Scientist: What surface does this nanobody cover? Its target is a putative beta-lactamase-inhibitor-like, PepSY-like domain protein from Sphingobacterium.

Target: MVSNRNFPKAKKVDWELKGNVYEAEFETGLFGIDQEAWFQHNGKLLRYKTEINKRELPKSVLNRVKRDFPGYRIEDAKKITAEQKVSYAFEVKSRKEEWKLVLDPQGNVLTKVRD

Starting nanobody: QVQLVESGGGLVQAGDSLRLSCAASGRTFSNDVMAWFRQAPGKEREFVAAIRWSLGLTYYADSVRGRFTISKDNAKNTVNLRMNSLKSEDTAIYYCAAVPVGTGKDGLEEDGYDYWGQGTQVTVSS

Folding the sequences together gives this model.
Amino acid sequence: MVSNRNFPKAKKVDWELKGNVYEAEFETGLFGIDQEAWFQHNGKLLRYKTEINKRELPKSVLNRVKRDFPGYRIEDAKKITAEQKVSYAFEVKSRKEEWKLVLDPQGNVLTKVRD
Amino acid sequence: QVQLVESGGGLVQAGDSLRLSCAASGRTFSNDVMAWFRQAPGKEREFVAAIRWSLGLTYYADSVRGRFTISKDNAKNTVNLRMNSLKSEDTAIYYCAAVPVGTGKDGLEEDGYDYWGQGTQVTVSS
């Protein structure tokens, strides 16, 4: 159990071992922000995802979505932090299709998977 | 370089109102939790109020709840603190602070914030 060192103010911690990696779900901060974090057995934080509002996505990311997915809804936005790198994961949905996207802070598409 | 600058402090009488502002350069607040702290002479810096900028969600210390209002101005990229019904115990240097959303650091303690202003003095006379 080493997750508390990286998130000492975590509340409502729920964790499990998935393969070789510990997965923790918890809340942080004054506003109860939902977090997921992944740790090695030695306690090294591999990455974490923070639930965010779509309005907290960088302008470059929002602009890319407007360009490539006009009229689609953005849902389930998360900020991913791994080894000092930040990316943004979210879904874009229309009546007929859903895509899971990960973009960097400059709006470059890192992954795009049909859901 | 990020710089936070407070303004609006001064000398007022008990019962008066005062409005503080915090402006940022080198950073927009859109992805931040912003907070006000204050420090009276001989005391530790204490939490006053916070706002999660994008959502407008607010949080207040019990000692100021109902009297102080934290708010934002998107056009000016400022965070404001309106202080009503001021008391002598509100006398302090008021500091603006910021931390990105999702760091897990934001809280009631000063160590939860990455960026700080220089402070503005508020003095409430009886």

Colleague: It covers a loop bearing Leu30 and Phe31, neighbouring strands and a short helix containing Glu56, and it reaches Lys9. Numbering is sequential along each chain, not by an antibody scheme. All structures and binding effects here are computed, not measured.

Scientist: Does proline in place of the binder's Tyr59 weaken or strengthen the association?

Colleague: It is predicted to weaken it. This CDR2 tyrosine rests against the target's Leu30 and Phe31, and the mutant has no reliable pose. Proline removes the aromatic ring and constrains the backbone; either could matter.

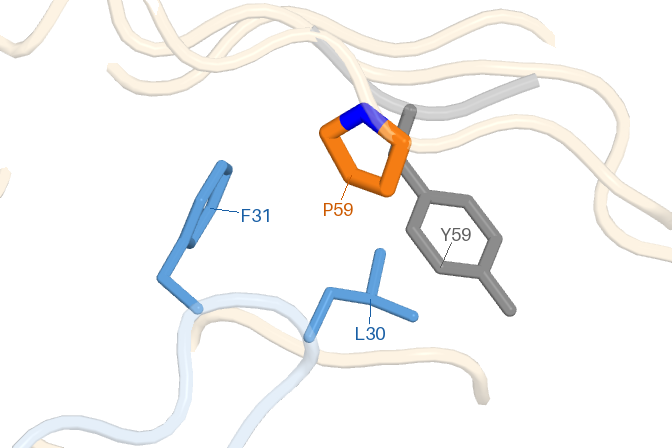
Proline in place of Tyr59 near target Leu30 and Phe31, with old side chains gray, new ones orange and target residues blue. The close-ups each come from a single predicted structure, whose polar contacts are dashed; a bond that most other predictions lack is treated as absent in the text.

Scientist: Suppose I put arginine in place of Leu108 and lysine in place of Gly112. What happens?

Colleague: Predicted binding drops sharply, with no dependable pose. In CDR3, Leu108 lies against the target's Leu30, while Gly112 grazes its Lys9. Positive charge may suit neither neighbour, but the substitutions can't be judged separately.

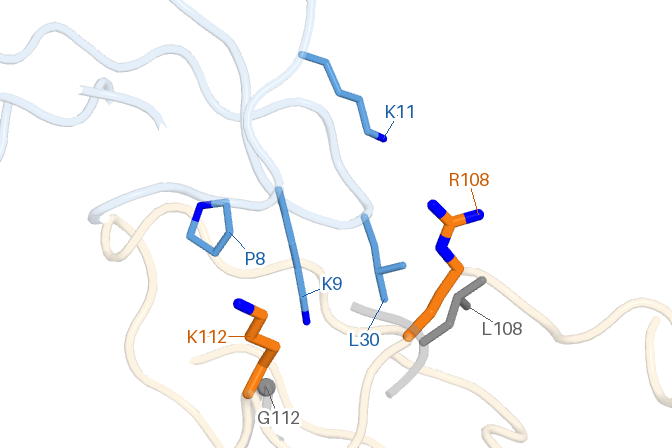
Arginine at 108 and lysine at 112, overlaid on the earlier pose, with target Pro8, Lys9, Lys11 and Leu30.

Scientist: Do threonine in place of Tyr59 and phenylalanine in place of Gly112 make the binder less effective?

Colleague: Yes, less effective in the prediction, and its placement is uncertain. Threonine offers the target's Leu30 and Phe31 less surface, and phenylalanine adds bulk near its Lys9. Either might be responsible.

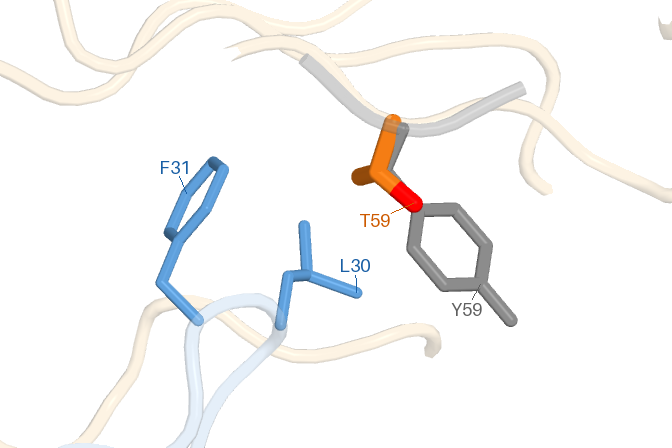
Threonine in place of Tyr59, with target Leu30 and Phe31.

Scientist: What do you expect from isoleucine in place of Val101?

Colleague: Likely improved binding, so this becomes the current lead. In CDR3, valine touches the target's charged Glu56, whereas isoleucine meets its Ile33, plausibly a better hydrophobic match. The binder's Gly102 gains a backbone hydrogen bond to target Tyr48, though its Ser54 loses a hydrogen bond to Glu56.

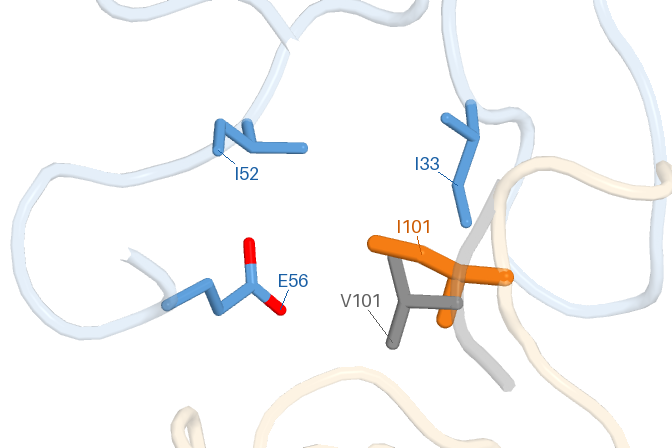
Isoleucine in place of Val101, with target Ile33, Ile52 and Glu56.

Scientist: Should I prioritize threonine in place of Gly104?

Colleague: No, predicted binding falls. This CDR3 glycine only brushes the target, while threonine presses against its Phe7 and Tyr48. The binder's Ser54 and Ile101 gain contacts, but its Asp106 loses hold of target Gly29 and the Leu30 backbone. That loss may outweigh the gains.

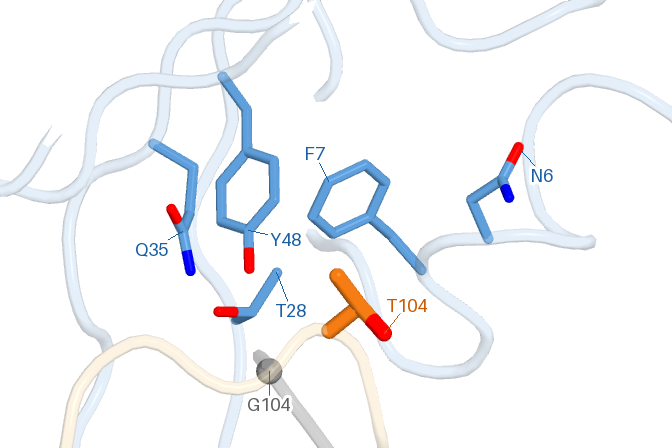
Threonine in place of Gly104, with target Asn6, Phe7, Thr28, Gln35 and Tyr48.

Scientist: Does phenylalanine in place of Arg52 strengthen or weaken binding?

Colleague: It weakens it greatly in the model, leaving no trustworthy pose. This CDR2 arginine lies against the target's Phe31 and Ile33 and forms a salt bridge with its Glu56. A ring could offer packing but cannot supply the charge.

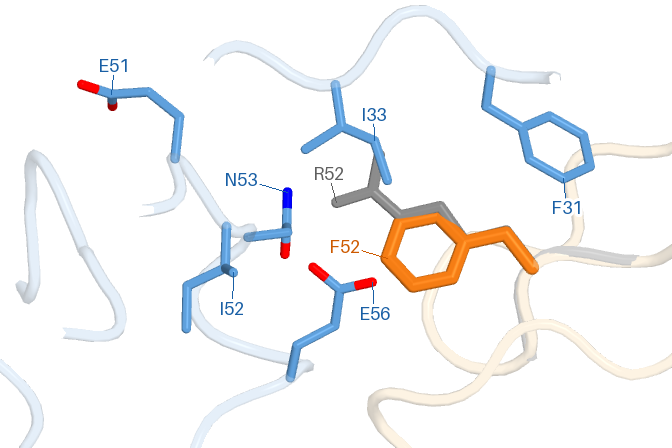
Phenylalanine in place of Arg52, overlaid on the earlier pose, with target Phe31, Ile33, Asn53 and Glu56.

Scientist: What happens with lysine in place of Asp106?

Colleague: Expected binding decreases steeply, and the pose is unresolved. This CDR3 aspartate sits against target Gly29 and hydrogen-bonds to the Leu30 backbone. Lysine is longer and cannot accept such a bond, which probably matters.

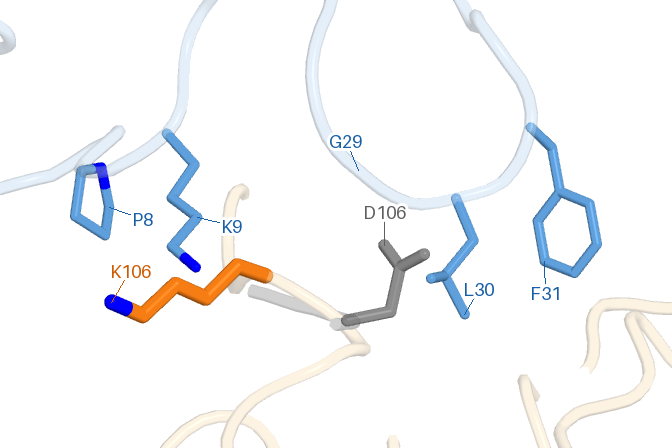
Lysine in place of Asp106, with target Lys9, Gly29, Leu30 and Phe31.

Scientist: Is the binder less effective with arginine in place of Leu55?

Colleague: Yes, it is predicted to be far less effective, with no convincing placement. This CDR2 leucine leans on target Asn53. Repulsion from the target's own Arg55 nearby is possible, but the leucine's contact doesn't explain so large a drop.

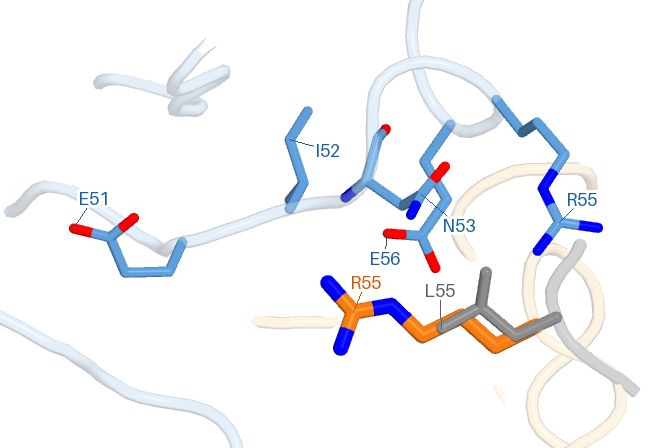
Arginine in place of binder Leu55, overlaid on the earlier pose, with target Asn53, Arg55 and Glu56.

Scientist: How should serine in place of Asp106 compare with the current lead?

Colleague: Binding is likely much impaired, and no reliable pose emerges. Serine is small and neutral, so lysine's bulk and positive charge are unlikely to be the whole explanation here. The target's Gly29 and Leu30 backbone seem to suit aspartate's carboxylate.

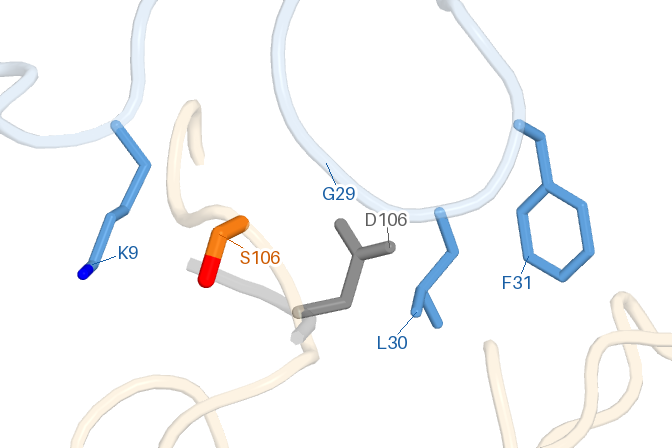
Serine in place of Asp106, with target Lys9, Gly29, Leu30 and Phe31.

Scientist: Should I prioritize glutamate in place of Leu57 together with serine in place of Gly102?

Colleague: Yes, predicted binding rises, and both join the current lead. Glutamate in CDR2 keeps leucine's contact with target Phe31. Serine keeps glycine's backbone bond to target Gln35, drops the one to Tyr48, and adds packing against Thr50 and a hydrogen bond to Lys79. The binder's Ser54 regains its bond to Glu56, while its Arg52 leaves Ile33. Neither substitution can take sole credit.

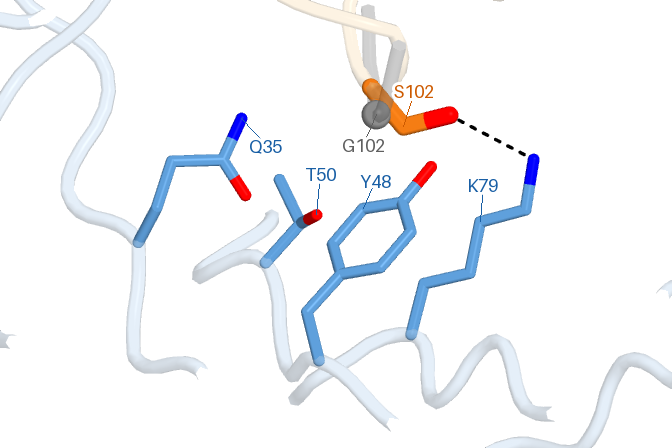
Serine in place of Gly102, with target Gln35, Tyr48, Thr50 and Lys79.

Scientist: Does glutamine in place of Arg52 weaken or strengthen the association?

Colleague: It is predicted to weaken it severely, with no settled pose. Arginine still touches the target's Phe31 and pairs with its Glu56. Glutamine is polar but shorter and, like phenylalanine, uncharged, which points to the salt bridge as important.

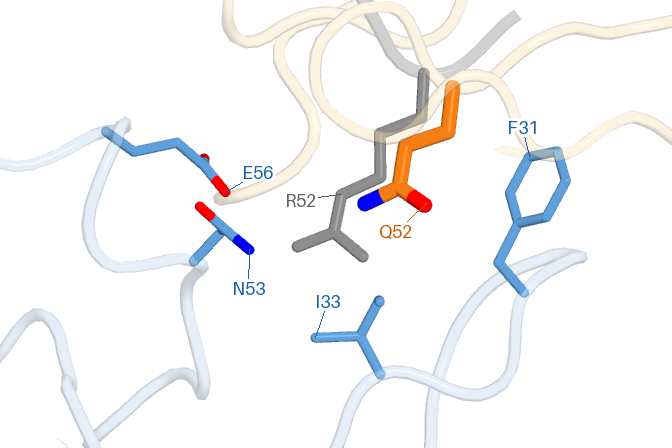
Glutamine in place of Arg52, with target Phe31, Ile33, Asn53 and Glu56.

Scientist: If I introduce glutamate in place of Asn31, what happens?

Colleague: Computed binding increases, and the current lead takes on this CDR1 substitution. Asparagine hydrogen-bonds to the backbone of target Glu56. Glutamate gives up that bond but stays against Glu56 and forms a salt bridge with target Lys79, probably the source of the gain. The binder's Ser102 also picks up the backbone bond to Tyr48.

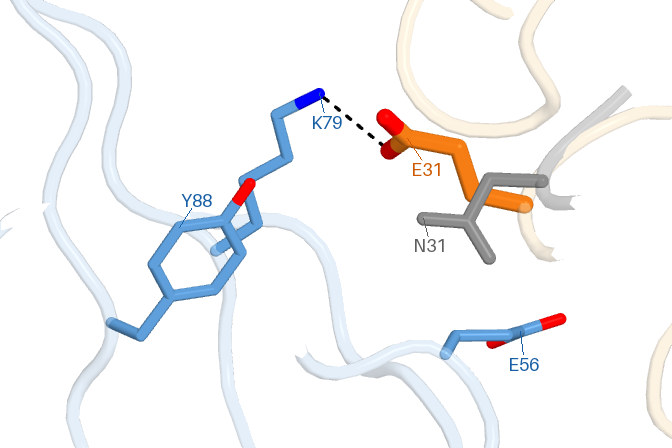
Glutamate in place of Asn31, with target Glu56, Lys79 and Tyr88.

Scientist: Do phenylalanine in place of Tyr59 and glutamate in place of Asp106 make it less effective?

Colleague: Yes, according to the prediction. Phenylalanine preserves the packing on target Leu30 and Phe31. Glutamate still meets Gly29 but misses the bond to the Leu30 backbone. The binder's Ser102 loses its bond to target Gln35, while its Ser54 gains one to target Arg55. Glutamate's extra length is a plausible cause, though this mutant doesn't isolate it.

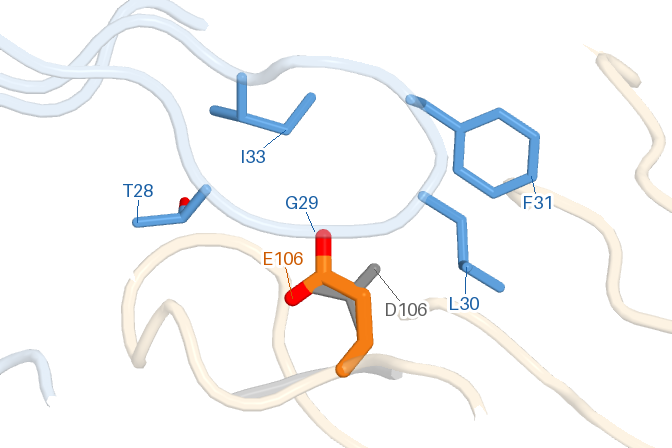
Glutamate in place of Asp106, with target Thr28, Gly29, Leu30, Phe31 and Ile33.

Scientist: What is the expected outcome of asparagine in place of Gly104?

Colleague: Binding is likely far poorer than the current lead's. Asparagine reaches the target's Phe7 and Asn6 backbone. Meanwhile the binder's Asp106 abandons Gly29 and Leu30 for target Lys9, and its Asp111 loses the salt bridge to that lysine. As with threonine, a side chain here seems to pull Asp106 out of position.

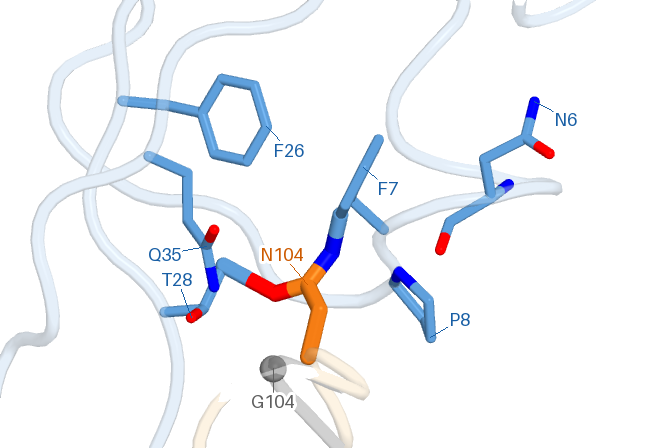
Asparagine in place of Gly104, with target Asn6, Phe7, Thr28 and Gln35.

Scientist: Should I prioritize tyrosine in place of Ser102?

Colleague: No, modelled binding falls. Tyrosine keeps the backbone bond to target Gln35 and the packing against Thr50 and Lys79, but loses the hydrogen bonds to Tyr48 and Lys79. A small hydroxyl side chain apparently fits these polar partners better.

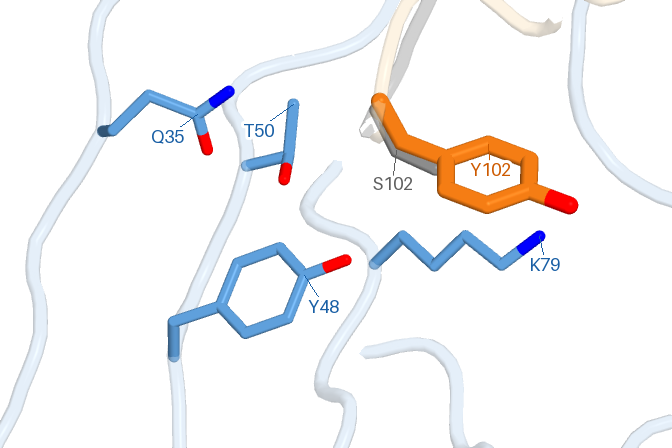
Tyrosine in place of Ser102, with target Gln35, Tyr48, Thr50 and Lys79.

Scientist: Does valine in place of Leu108 strengthen or weaken binding?

Colleague: Neither appreciably, by prediction, so the current lead keeps leucine. The shorter valine only skims target Leu30, and the binder's Ser102 loses its backbone bond to Tyr48. Close packing at 108 seems dispensable.

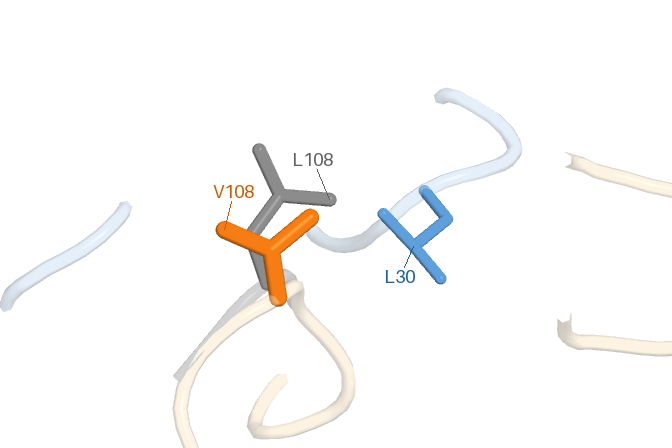
Valine in place of Leu108, with target Leu30.

Scientist: Which design comes out best overall?

Colleague: The one carrying Glu31, Glu57, Ile101 and Ser102. It is predicted to bind far better than the starting nanobody, with a confidently modelled interface.

Its sequence: QVQLVESGGGLVQAGDSLRLSCAASGRTFSEDVMAWFRQAPGKEREFVAAIRWSLGETYYADSVRGRFTISKDNAKNTVNLRMNSLKSEDTAIYYCAAVPISTGKDGLEEDGYDYWGQGTQVTVSS

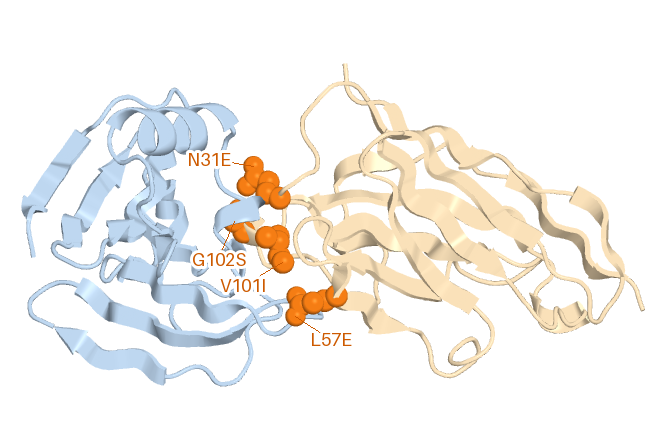
The whole final complex, with the target pale blue, the binder pale orange and side chains that differ from the start as orange spheres.

Scientist: So what does this target want from a binder?

Colleague: The predictions favor hydrophobic cover for its Leu30 and Phe31, supplied by the binder's Val33, Phe47, Tyr59 and Leu108, with valine tolerated at 108. They also favor isoleucine at 101 against target Ile33.

Around that patch, they favor matched charges: binder Arg52 with target Glu56, Glu31 with Lys79, and Asp111 with Lys9. The binder's Asp106 should reach the Leu30 backbone, and a small polar residue suits 102, although serine's benefit is seen only alongside Glu57 when compared with glycine.

They argue against uncharged replacements for Arg52, replacing Asp106, side chains at Gly104, proline at 59, arginine at binder position 55 and a bulky ring at 102. New contacts appear not to pay when they displace Asp106.